# A nanobody against a Flavihumibacter outer membrane β-barrel

The target was an outer membrane β-barrel domain protein from Flavihumibacter, possibly one domain of a longer chain. The site lay mostly on its β-strands, where polar side chains and glycines were interspersed with a few hydrophobic residues. The structures and binding effects described here came from prediction, and none was measured.

Target sequence: MKQIITCLGFFAIVSVANAQVPKGSLLVGGTMGMNSNNVSSGSGSGNTSSNFSIAPRISYAVANNLLLSGKAGFDFNQTKYENGQNLKNNGVNLGLFAKKLIPIKGAFGWYPELGVSVFTGKQQYLNVVGQRVEMHNKGFSTGITPGLYYQAGSRFLVNVEFGGLQFSSSRSENESNDLINKTRGIGFSLFQTFQLGFDFIIK

Starting nanobody (VHH) sequence: QVQLVESGGGLVQSGDSLRLSCTASGRISNFLAMGWYRQAPGKRRELVADINSDGSTNYADSVKGRFTISRDNTKDTVYLQMNSLKPEDTAVYYCNALGFQNYFNYWGKGTQVTVSS

Co-folded model of the target and the binder:
Amino acid sequence: MKQIITCLGFFAIVSVANAQVPKGSLLVGGTMGMNSNNVSSGSGSGNTSSNFSIAPRISYAVANNLLLSGKAGFDFNQTKYENGQNLKNNGVNLGLFAKKLIPIKGAFGWYPELGVSVFTGKQQYLNVVGQRVEMHNKGFSTGITPGLYYQAGSRFLVNVEFGGLQFSSSRSENESNDLINKTRGIGFSLFQTFQLGFDFIIK
Amino acid sequence: QVQLVESGGGLVQSGDSLRLSCTASGRISNFLAMGWYRQAPGKRRELVADINSDGSTNYADSVKGRFTISRDNTKDTVYLQMNSLKPEDTAVYYCNALGFQNYFNYWGKGTQVTVSS
């Protein structure tokens, strides 16, 4: 079976007013994502992987169009195999972010977002004899992510983030807290991943 | 989010070659790193080789010159070419990926490689 990827699209920009988030503004918002993939095997062992994520955030404008944010992310992944086995992965991350909103035209603009976050998660795998095993991992990440925003009303912003430059360090442990591995990476991706978000200005 | 499927393991004789493949259910360009680990009975899982998103590679000293890791982004697959296999290379070989977004280490279920003398 082919992979099924859900993508988010952009709509045309309506130029009504310049986007502005004044110093002192307090915003609440978040991002959400869903996707589902099917993987077929030549041996008849196909699977379907589903992912759901939600990341509430609170932001404060320390200067005009300069936001500091705290984000909490929650990720839920489930993989179902044709033989009825079901593997679940769950993760939590917490991060601090800064973004600078840079208007382009009207209500539309872009931003770089710089952030650091820590994460922990539980992941289930099948070993070579088909038994379910659990591992947990934790680590940190830092990076810079570009985004586009649109102010859809005086108090409502929507945004999309895509790609960025990321450095991450992660360690995996078995159920007995024995270290299995450490993995570090640095990478750049653009237009390969998308996250849709929103913010509402409450002050 | 990501499933990793290994293939290519088996029973071979000392001196033989074997190629392992690991195919991801998503685009491998979305990973900061991908690699191969192995675990022999009673031992810790150890790094064999990895490849970063920029193409740089690292190898364990015990496999340098014999093993080669490579990636094919168009097929979302990472390969481990294992030449001049020794009985000491006998282990379960696992594919691993470090996620770009949520920073998870993703693991395949492993494939058995057995090298007889």
């Amino acid at each position: 079976m082919k992979q099924i990827i859900t993508c988010l699209g952009f709509f045309a920009i309506v130029s009504v007013a310049n986007a502005q988030v004044p110093k002192g503004s307090l915003l609440v918002g978040g991002t959400m994502g869903m996707n589902s993939n099917n993987v077929s095997s030549g041996s008849g062992s196909g699977n379907t992987s589903s992912n759901f994520s939600i990341a509430p955030r609170i932001s404060y404008a320390v200067a005009n169009n300069l936001l500091l944010s705290g984000k909490a992310g929650f990720d839920f992944n489930q993989t179902k195999y044709e033989n009825g086995q079901n593997l679940k992965n769950n993760g939590v991350n917490l991060g601090l972010f800064a973004k600078k909103l840079i208007p382009i035209k009207g209500a539309f603009g872009w931003y770089p977002e710089l952030g650091v976050s820590v994460f922990t998660g539980k992941q289930q795998y099948l070993n070579v004899v088909g038994q379910r095993v659990e591992m947990h991992n934790k680590g940190f990440s830092t990076g810079i992510t570009p985004g586009l925003y649109y102010q859809a009303g005086s108090r409502f912003l929507v945004n999309v983030e895509f790609g960025g430059l990321q450095f991450s360090s992660s360690r995996s442990e078995n159920e007995s807290n024995d270290l299995i591995n450490k993995t570090r990476g640095i990478g750049f991706s653009l237009f390969q991943t998308f996250q849709l978000g929103f913010d509402f200005i409450i002050k | 989010q990501v499933q990793l499927v290994e293939s290519g393991g088996g029973l071979v004789q000392s001196g033989d070659s074997l190629r392992l493949s690991c195919t991801a259910s998503g685009r491998i360009s979305n990973f900061l790193a991908m690699g191969w680990y192995r675990q022999a009975p009673g031992k810790r899982r150890e790094l064999v080789a990895d490849i970063n998103s920029d193409g740089s590679t690292n190898y364990a000293d015990s496999v340098k010159g014999r093993f080669t890791i490579s990636r094919d982004n168009t097929k979302d697959t990472v390969y481990l070419q294992m030449n001049s296999l020794k009985p000491e290379d006998t282990a379960v070989y696992y594919c691993n990926a470090l996620g770009f977004q949520n920073y998870f280490n993703y693991w395949g279920k492993g494939t058995q490689v057995t090298v007889s003398s």

Residues were numbered sequentially along each chain, without an antibody numbering scheme. Every change was made in the nanobody, and each design was compared with its parent sequence, the best found up to that point.

## S53Q

S53, in CDR2, hydrogen-bonded to the backbone of target I186. After S53Q, the nanobody was predicted to bind more tightly, and the change was kept. Glutamine lay against target G187 and hydrogen-bonded to the backbone of F188. Its extra length probably let it cover the glycine while still finding a polar partner.

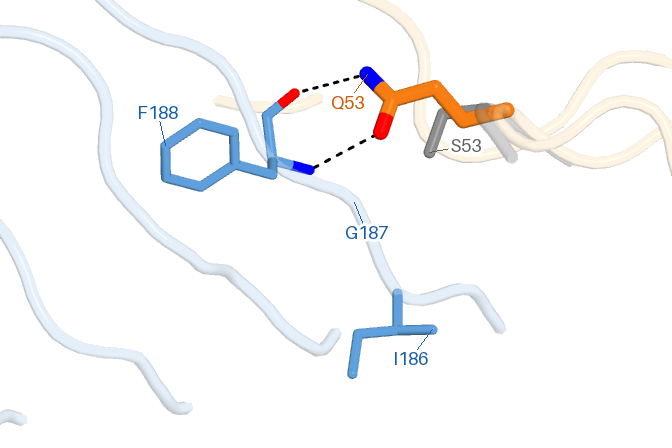
S53Q beside target I186, G187 and F188, with the old side chain gray, the new one orange and target residues blue. In every panel, a dashed line is a polar contact in that particular model; only those that persist from model to model count as bonds in the text.

## Y103G

Y103, in CDR3, rested on target F119 and S141 and hydrogen-bonded to Q166. With Y103G, predicted affinity increased, and this design became the parent sequence. Glycine only grazed the target, while nanobody N105 gained a hydrogen bond to target N181. Removing the ring may have let the loop settle more comfortably.

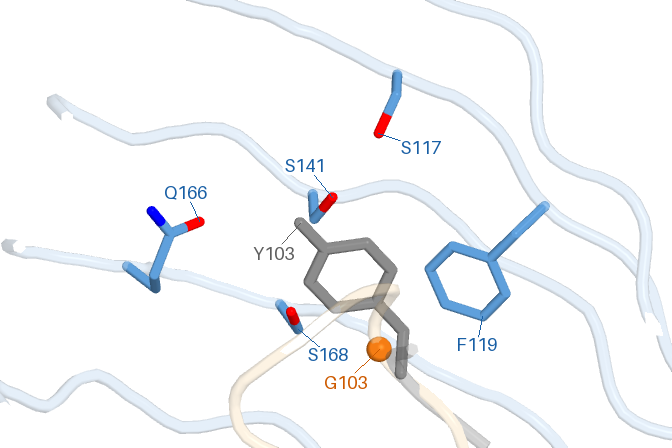
Y103G near target F119, S141, Q166 and S168.

## R27L, L98Y and N102I

R27 in CDR1 lay against target Q192. In CDR3, L98 covered target S168, T183 and R184, while N102 brushed D75, N93 and F119. The triple variant's modelled engagement with the target faded sharply, and it was dropped. Y98 hydrogen-bonded to target S168 and I102 met F119, but L27 made only glancing contacts and nanobody N30 lost its bond to target S189. No single change could be blamed.

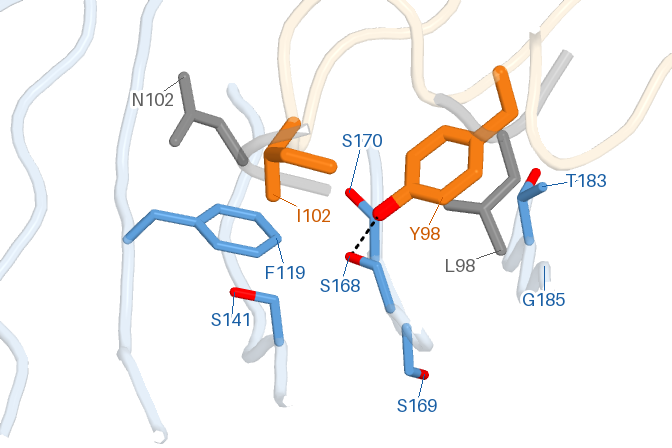
L98Y and N102I among target F119, S168, S170 and T183.

## L32F and F104Y

L32 in CDR1 covered target S168 and G185 through G187, and F104 in CDR3 sat on G91. Once L32F and F104Y were in the sequence, expected affinity was lower, so neither was retained. F32 additionally reached target Q166 and F167, and Y104 added F119 and a hydrogen bond to D75. These richer contacts did not explain the decline.

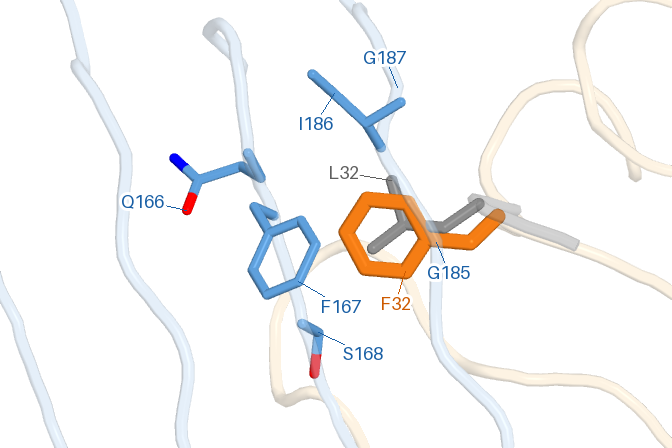
L32F beside target Q166, F167, S168 and G185 through G187.

## Q53S, G99R and F104L

Q53 engaged target G187 and F188, while in CDR3, G99 skimmed target S168 and F104 rested on G91. Predicted binding after the three changes was worse, and the parent sequence stood. The nanobody shifted on the barrel: S53 bonded to the target I186 backbone, R99 scarcely reached T193, and L104 moved onto N89 and N90. Nanobody L32 left target I186 and G187, suggesting that the combination disturbed the wider fit.

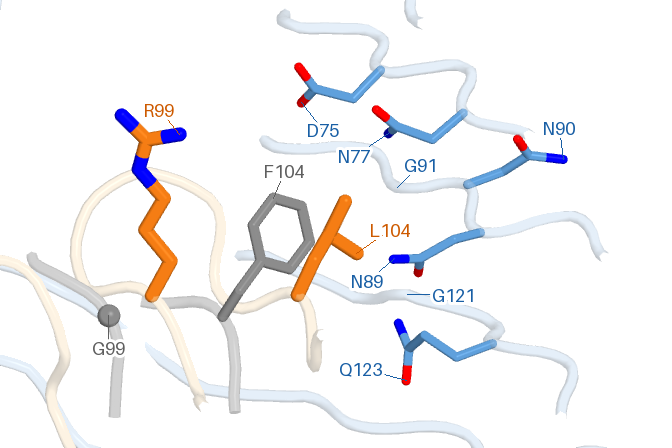
F104L and G99R, with target D75, N89, N90, G91 and Q123.

## N105H

N105, in CDR3, hydrogen-bonded to target S172, N181 and T183. The N105H variant was computed to be a weaker binder and was set aside. Histidine bonded to target S170 and, through its backbone, Q123, but reproduced none of the three original bonds. In this setting, the small amide apparently suited the polar cluster better.

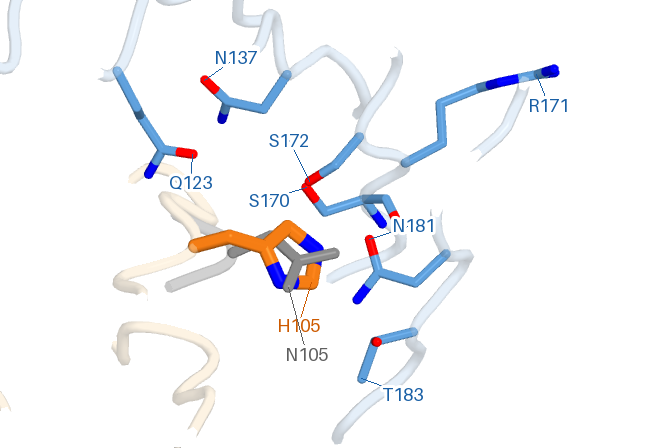
N105H among target Q123, S170, S172, N181 and T183.

## F31Y

F31, in CDR1, had no lasting contact with the target. After F31Y, the nanobody was expected to bind more loosely, and phenylalanine stayed. Tyrosine made no lasting contact either, and small rearrangements elsewhere offered no clear explanation.

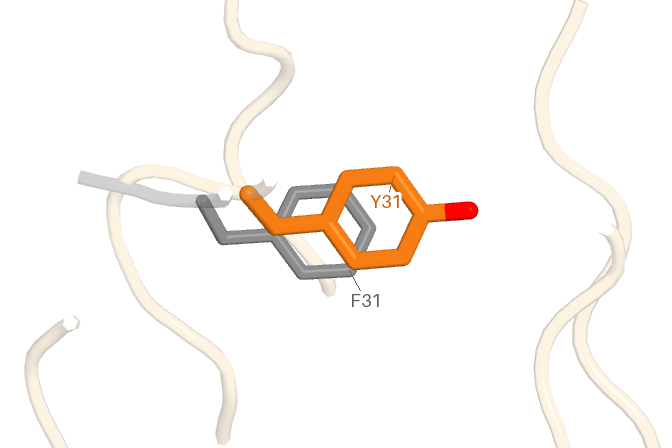
F31Y, with no target residue near enough to be drawn.

## N96Q and G103P

N96, at the base of CDR3, lightly touched target N181 and T183, while G103 grazed F119, N137, S168 and S170. With N96Q and G103P, predicted affinity rose, and both were carried forward. Q96 remained peripheral, whereas P103 nestled against target F119 and S168 and made a backbone hydrogen bond to S170. Proline may have steadied the loop with little added bulk, although its contribution was not isolated.

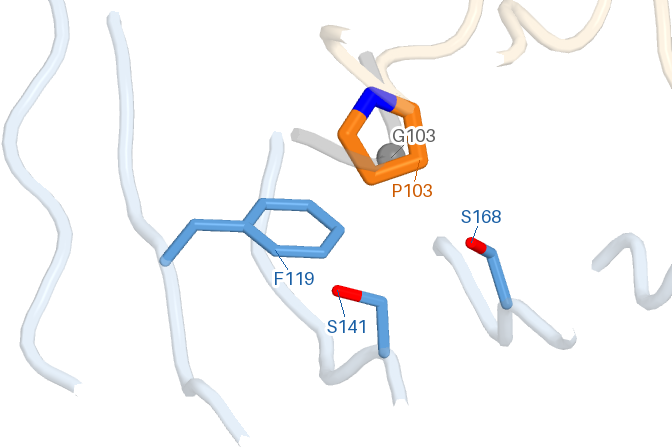
G103P beside target F119, S141 and S168.

## N105H again

N105 now hydrogen-bonded to target N137, S170, S172 and N181. The N105H variant's modelled engagement weakened greatly, and the parent sequence was retained. Histidine kept bonds to target S170 and N181 and gained one to Q123, but lost those to N137 and S172. Nanobody W107 also lost its bond to target S172. A loop stiffened by proline may have accommodated the ring poorly.

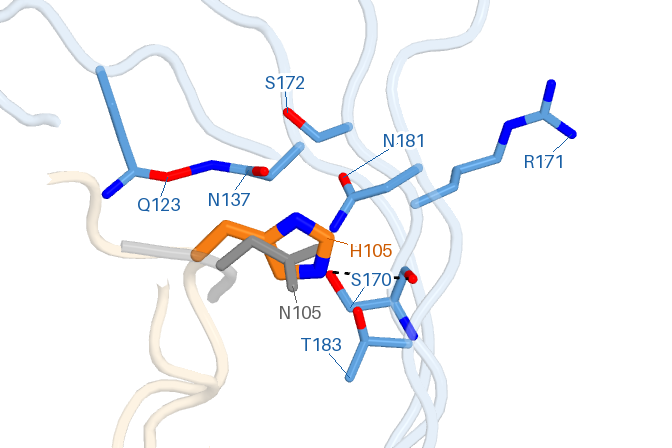
N105H amid target Q123, N137, S170, S172 and N181.

## F100E

F100, in CDR3, spread across target G163, G164, Q166, F188 and S189. Once F100E was present, computed affinity was lower, and the change was discarded. Glutamate touched Q166 and hydrogen-bonded to S189 but left the glycines and F188. Glycines leave a strand's backbone exposed, and a flat ring probably covered that surface better than a carboxylate did.

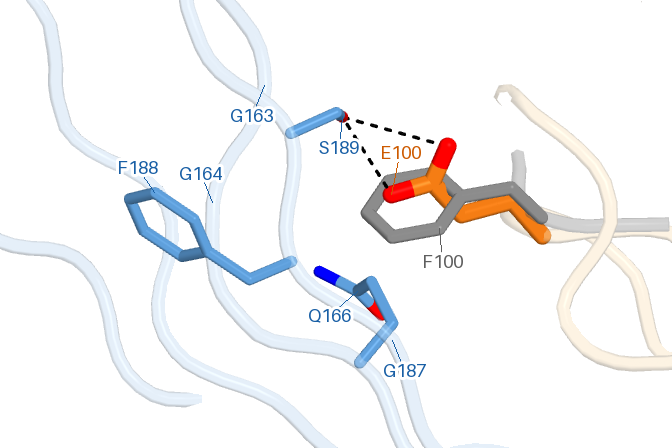
F100E near target G163, G164, Q166, F188 and S189.

## P103L

P103 sat against target F119 and S168, its backbone bonded to S170. Predicted binding after P103L was far worse, so proline remained. Leucine contacted target F119 and S141, and the backbone bond switched to N137. Nanobody L98 and F100 lost contacts with target R184 and G164, respectively. As with tyrosine, a projecting side chain here seemed to hinder the loop's seating.

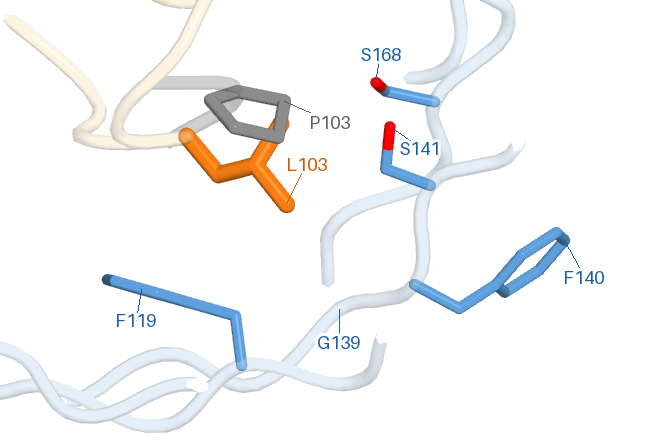
P103L beside target F119, S141 and S168.

## Q53S

Q53 lay on target G187 and bonded to the F188 backbone. The Q53S variant was predicted to be a weaker binder, and glutamine was kept. Serine returned to the target I186 backbone and gave up both contacts. This reversal supported the inference that reach along the strand mattered.

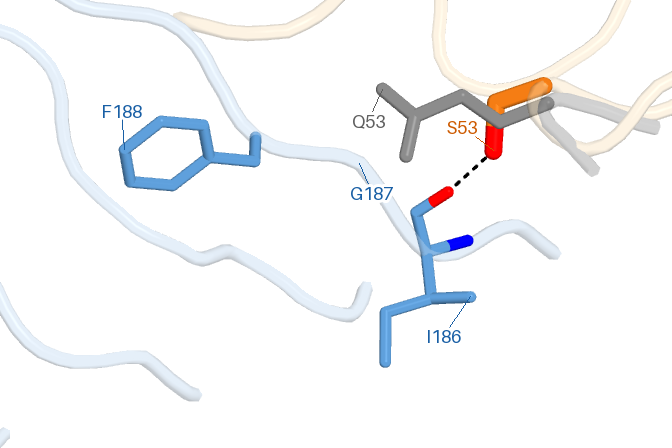
Q53S alongside target I186, G187 and F188.

## R27N and F100D

R27 barely reached target Q192, while F100 covered the patch around G163 and G164. After R27N and F100D, the nanobody was expected to bind much more loosely, and both were dropped. N27 gained a hydrogen bond to target Q192, but D100 retained only Q166. Losing the ring was a plausible cause, given F100E, though R27N may have contributed.

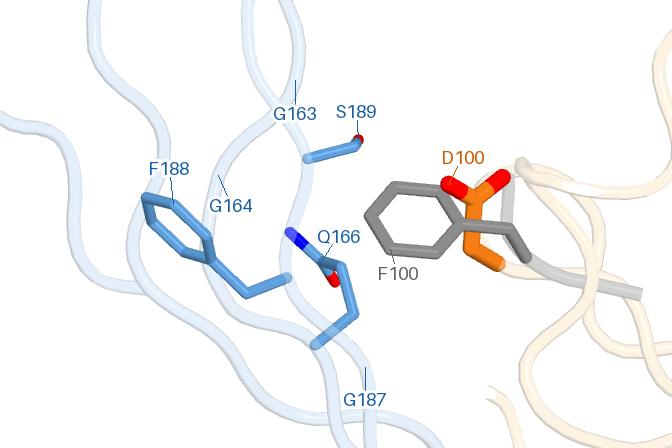
F100D near target G163, G164, Q166, F188 and S189.

## A33T, P103I and F104Q

A33 in CDR1 had no persistent target contact, P103 met target F119, S168 and S170, and F104 leaned on F119 and N137. With all three changed, predicted affinity fell steeply, leaving the parent sequence in place. T33 brushed target T183 through G185, I103 spread onto V118 and G139 through S141, and Q104 hydrogen-bonded to N89. Bulk at position 103 was again a suspect, but the effects could not be separated.

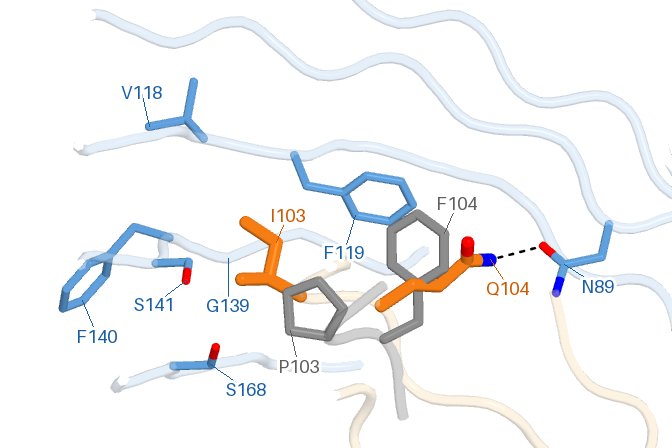
P103I and F104Q among target N89, V118, F119, F140 and S141.

## Q53W and Y106N

Q53 engaged target G187 and F188, while Y106 in CDR3 only grazed Q123. The double variant's computed engagement faded markedly, and it was not pursued. W53 lay on target I186 and G187 without the F188 hydrogen bond, and N106 hardly touched the barrel. Nanobody F104 and N105 both lost target N137, so either CDR could have been responsible.

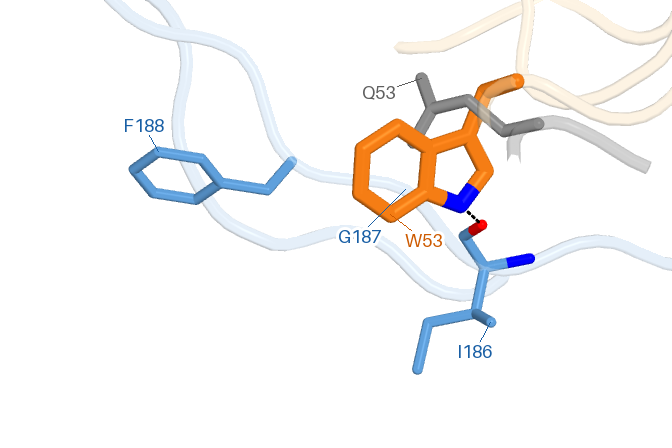
Q53W beside target I186, G187 and F188.

## F100W and Y106T

F100 covered the target's G163 and G164 patch, and Y106 remained at the fringe near Q123. Once F100W and Y106T were in the sequence, expected affinity was much lower, and neither was kept. W100 preserved the phenylalanine's contacts, adding target G187 and a backbone bond to Q166, while T106 stayed marginal. These contacts did not account for the loss.

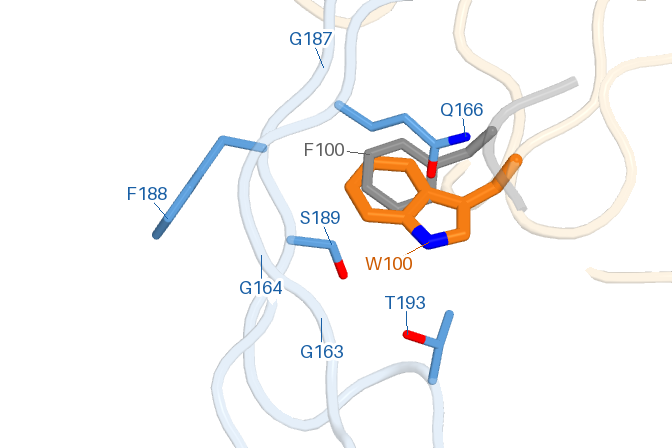
F100W over target G163, G164, Q166 and G187 through S189.

## Y106A

Y106 had only its slight contact with target Q123. Modelled binding after Y106A was worse than that of the parent sequence, so tyrosine stayed. Alanine grazed the same residue, leaving no direct explanation at the interface. Tyrosine may have supported the shape of CDR3, which would also fit both earlier designs that replaced it.

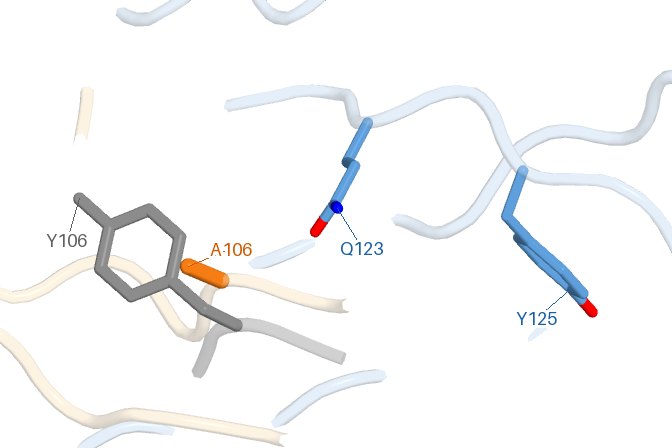
Y106A near target Q123 and Y125.

## D54L, P103G and N105H

D54 in CDR2 had no stable target contact. P103 met target F119, S168 and S170, and N105 bonded to N137, S170, S172 and N181. The triple variant was predicted to be a stronger binder, and all three changes were adopted. L54 rested on target I186, and the G103 backbone bonded to N137 and S170. H105 bonded to target S170 and N181 and, through its backbone, Q123 and Y125.

The new hydrophobic contact may have helped, as may a more flexible loop. Glycine alone was unlikely to explain the tolerance of histidine, since N105H had already lowered predicted affinity with G103 present. The gain could be assigned only to the combination.

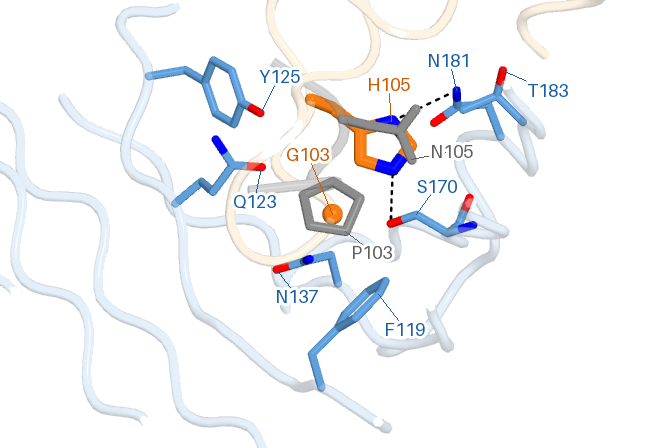
N105H and P103G among target F119, Q123, Y125, N137, S170 and N181.

## The final design

The last design was the best overall, carrying S53Q, D54L, N96Q, Y103G and N105H. It was predicted to bind far better than the starting nanobody, with a confidently modelled interface.

Final sequence: QVQLVESGGGLVQSGDSLRLSCTASGRISNFLAMGWYRQAPGKRRELVADINQLGSTNYADSVKGRFTISRDNTKDTVYLQMNSLKPEDTAVYYCQALGFQNGFHYWGKGTQVTVSS

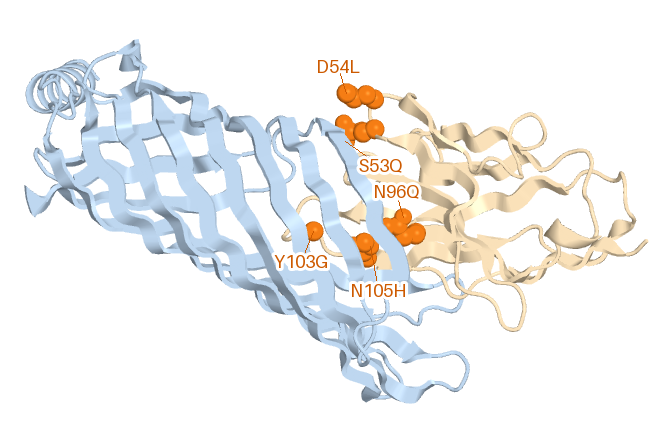
The final complex, with the target pale blue, the nanobody pale orange and side chains differing from the start as orange spheres.

## What the target asks of a binder

Along target G185 through F188, the predictions favored close cover combined with backbone hydrogen bonding. Nanobody L32 and Q53 provided both, and L54 added a hydrophobic contact with target I186 as part of a combined change. Beside target Q166 and S189, the preferred residue at nanobody position 100 was phenylalanine, with a flat, uncharged face.

Near target F119, the predictions favored a compact glycine or proline at position 103, flanked by N102 and F104. The polar cluster around target S170 and N181 called for a hydrogen-bonding residue at 105: asparagine in two backgrounds, and histidine only in the final combination. L98 on target T183 and R184, with framework Y37 and W107 against N181, completed the core of the interface.

The predictions argued against bulky side chains at 103, acids at 100, serine at 53, and replacing F31 or Y106 merely because they made little contact. Larger rings and extra contacts did not reliably improve modelled binding to this barrel.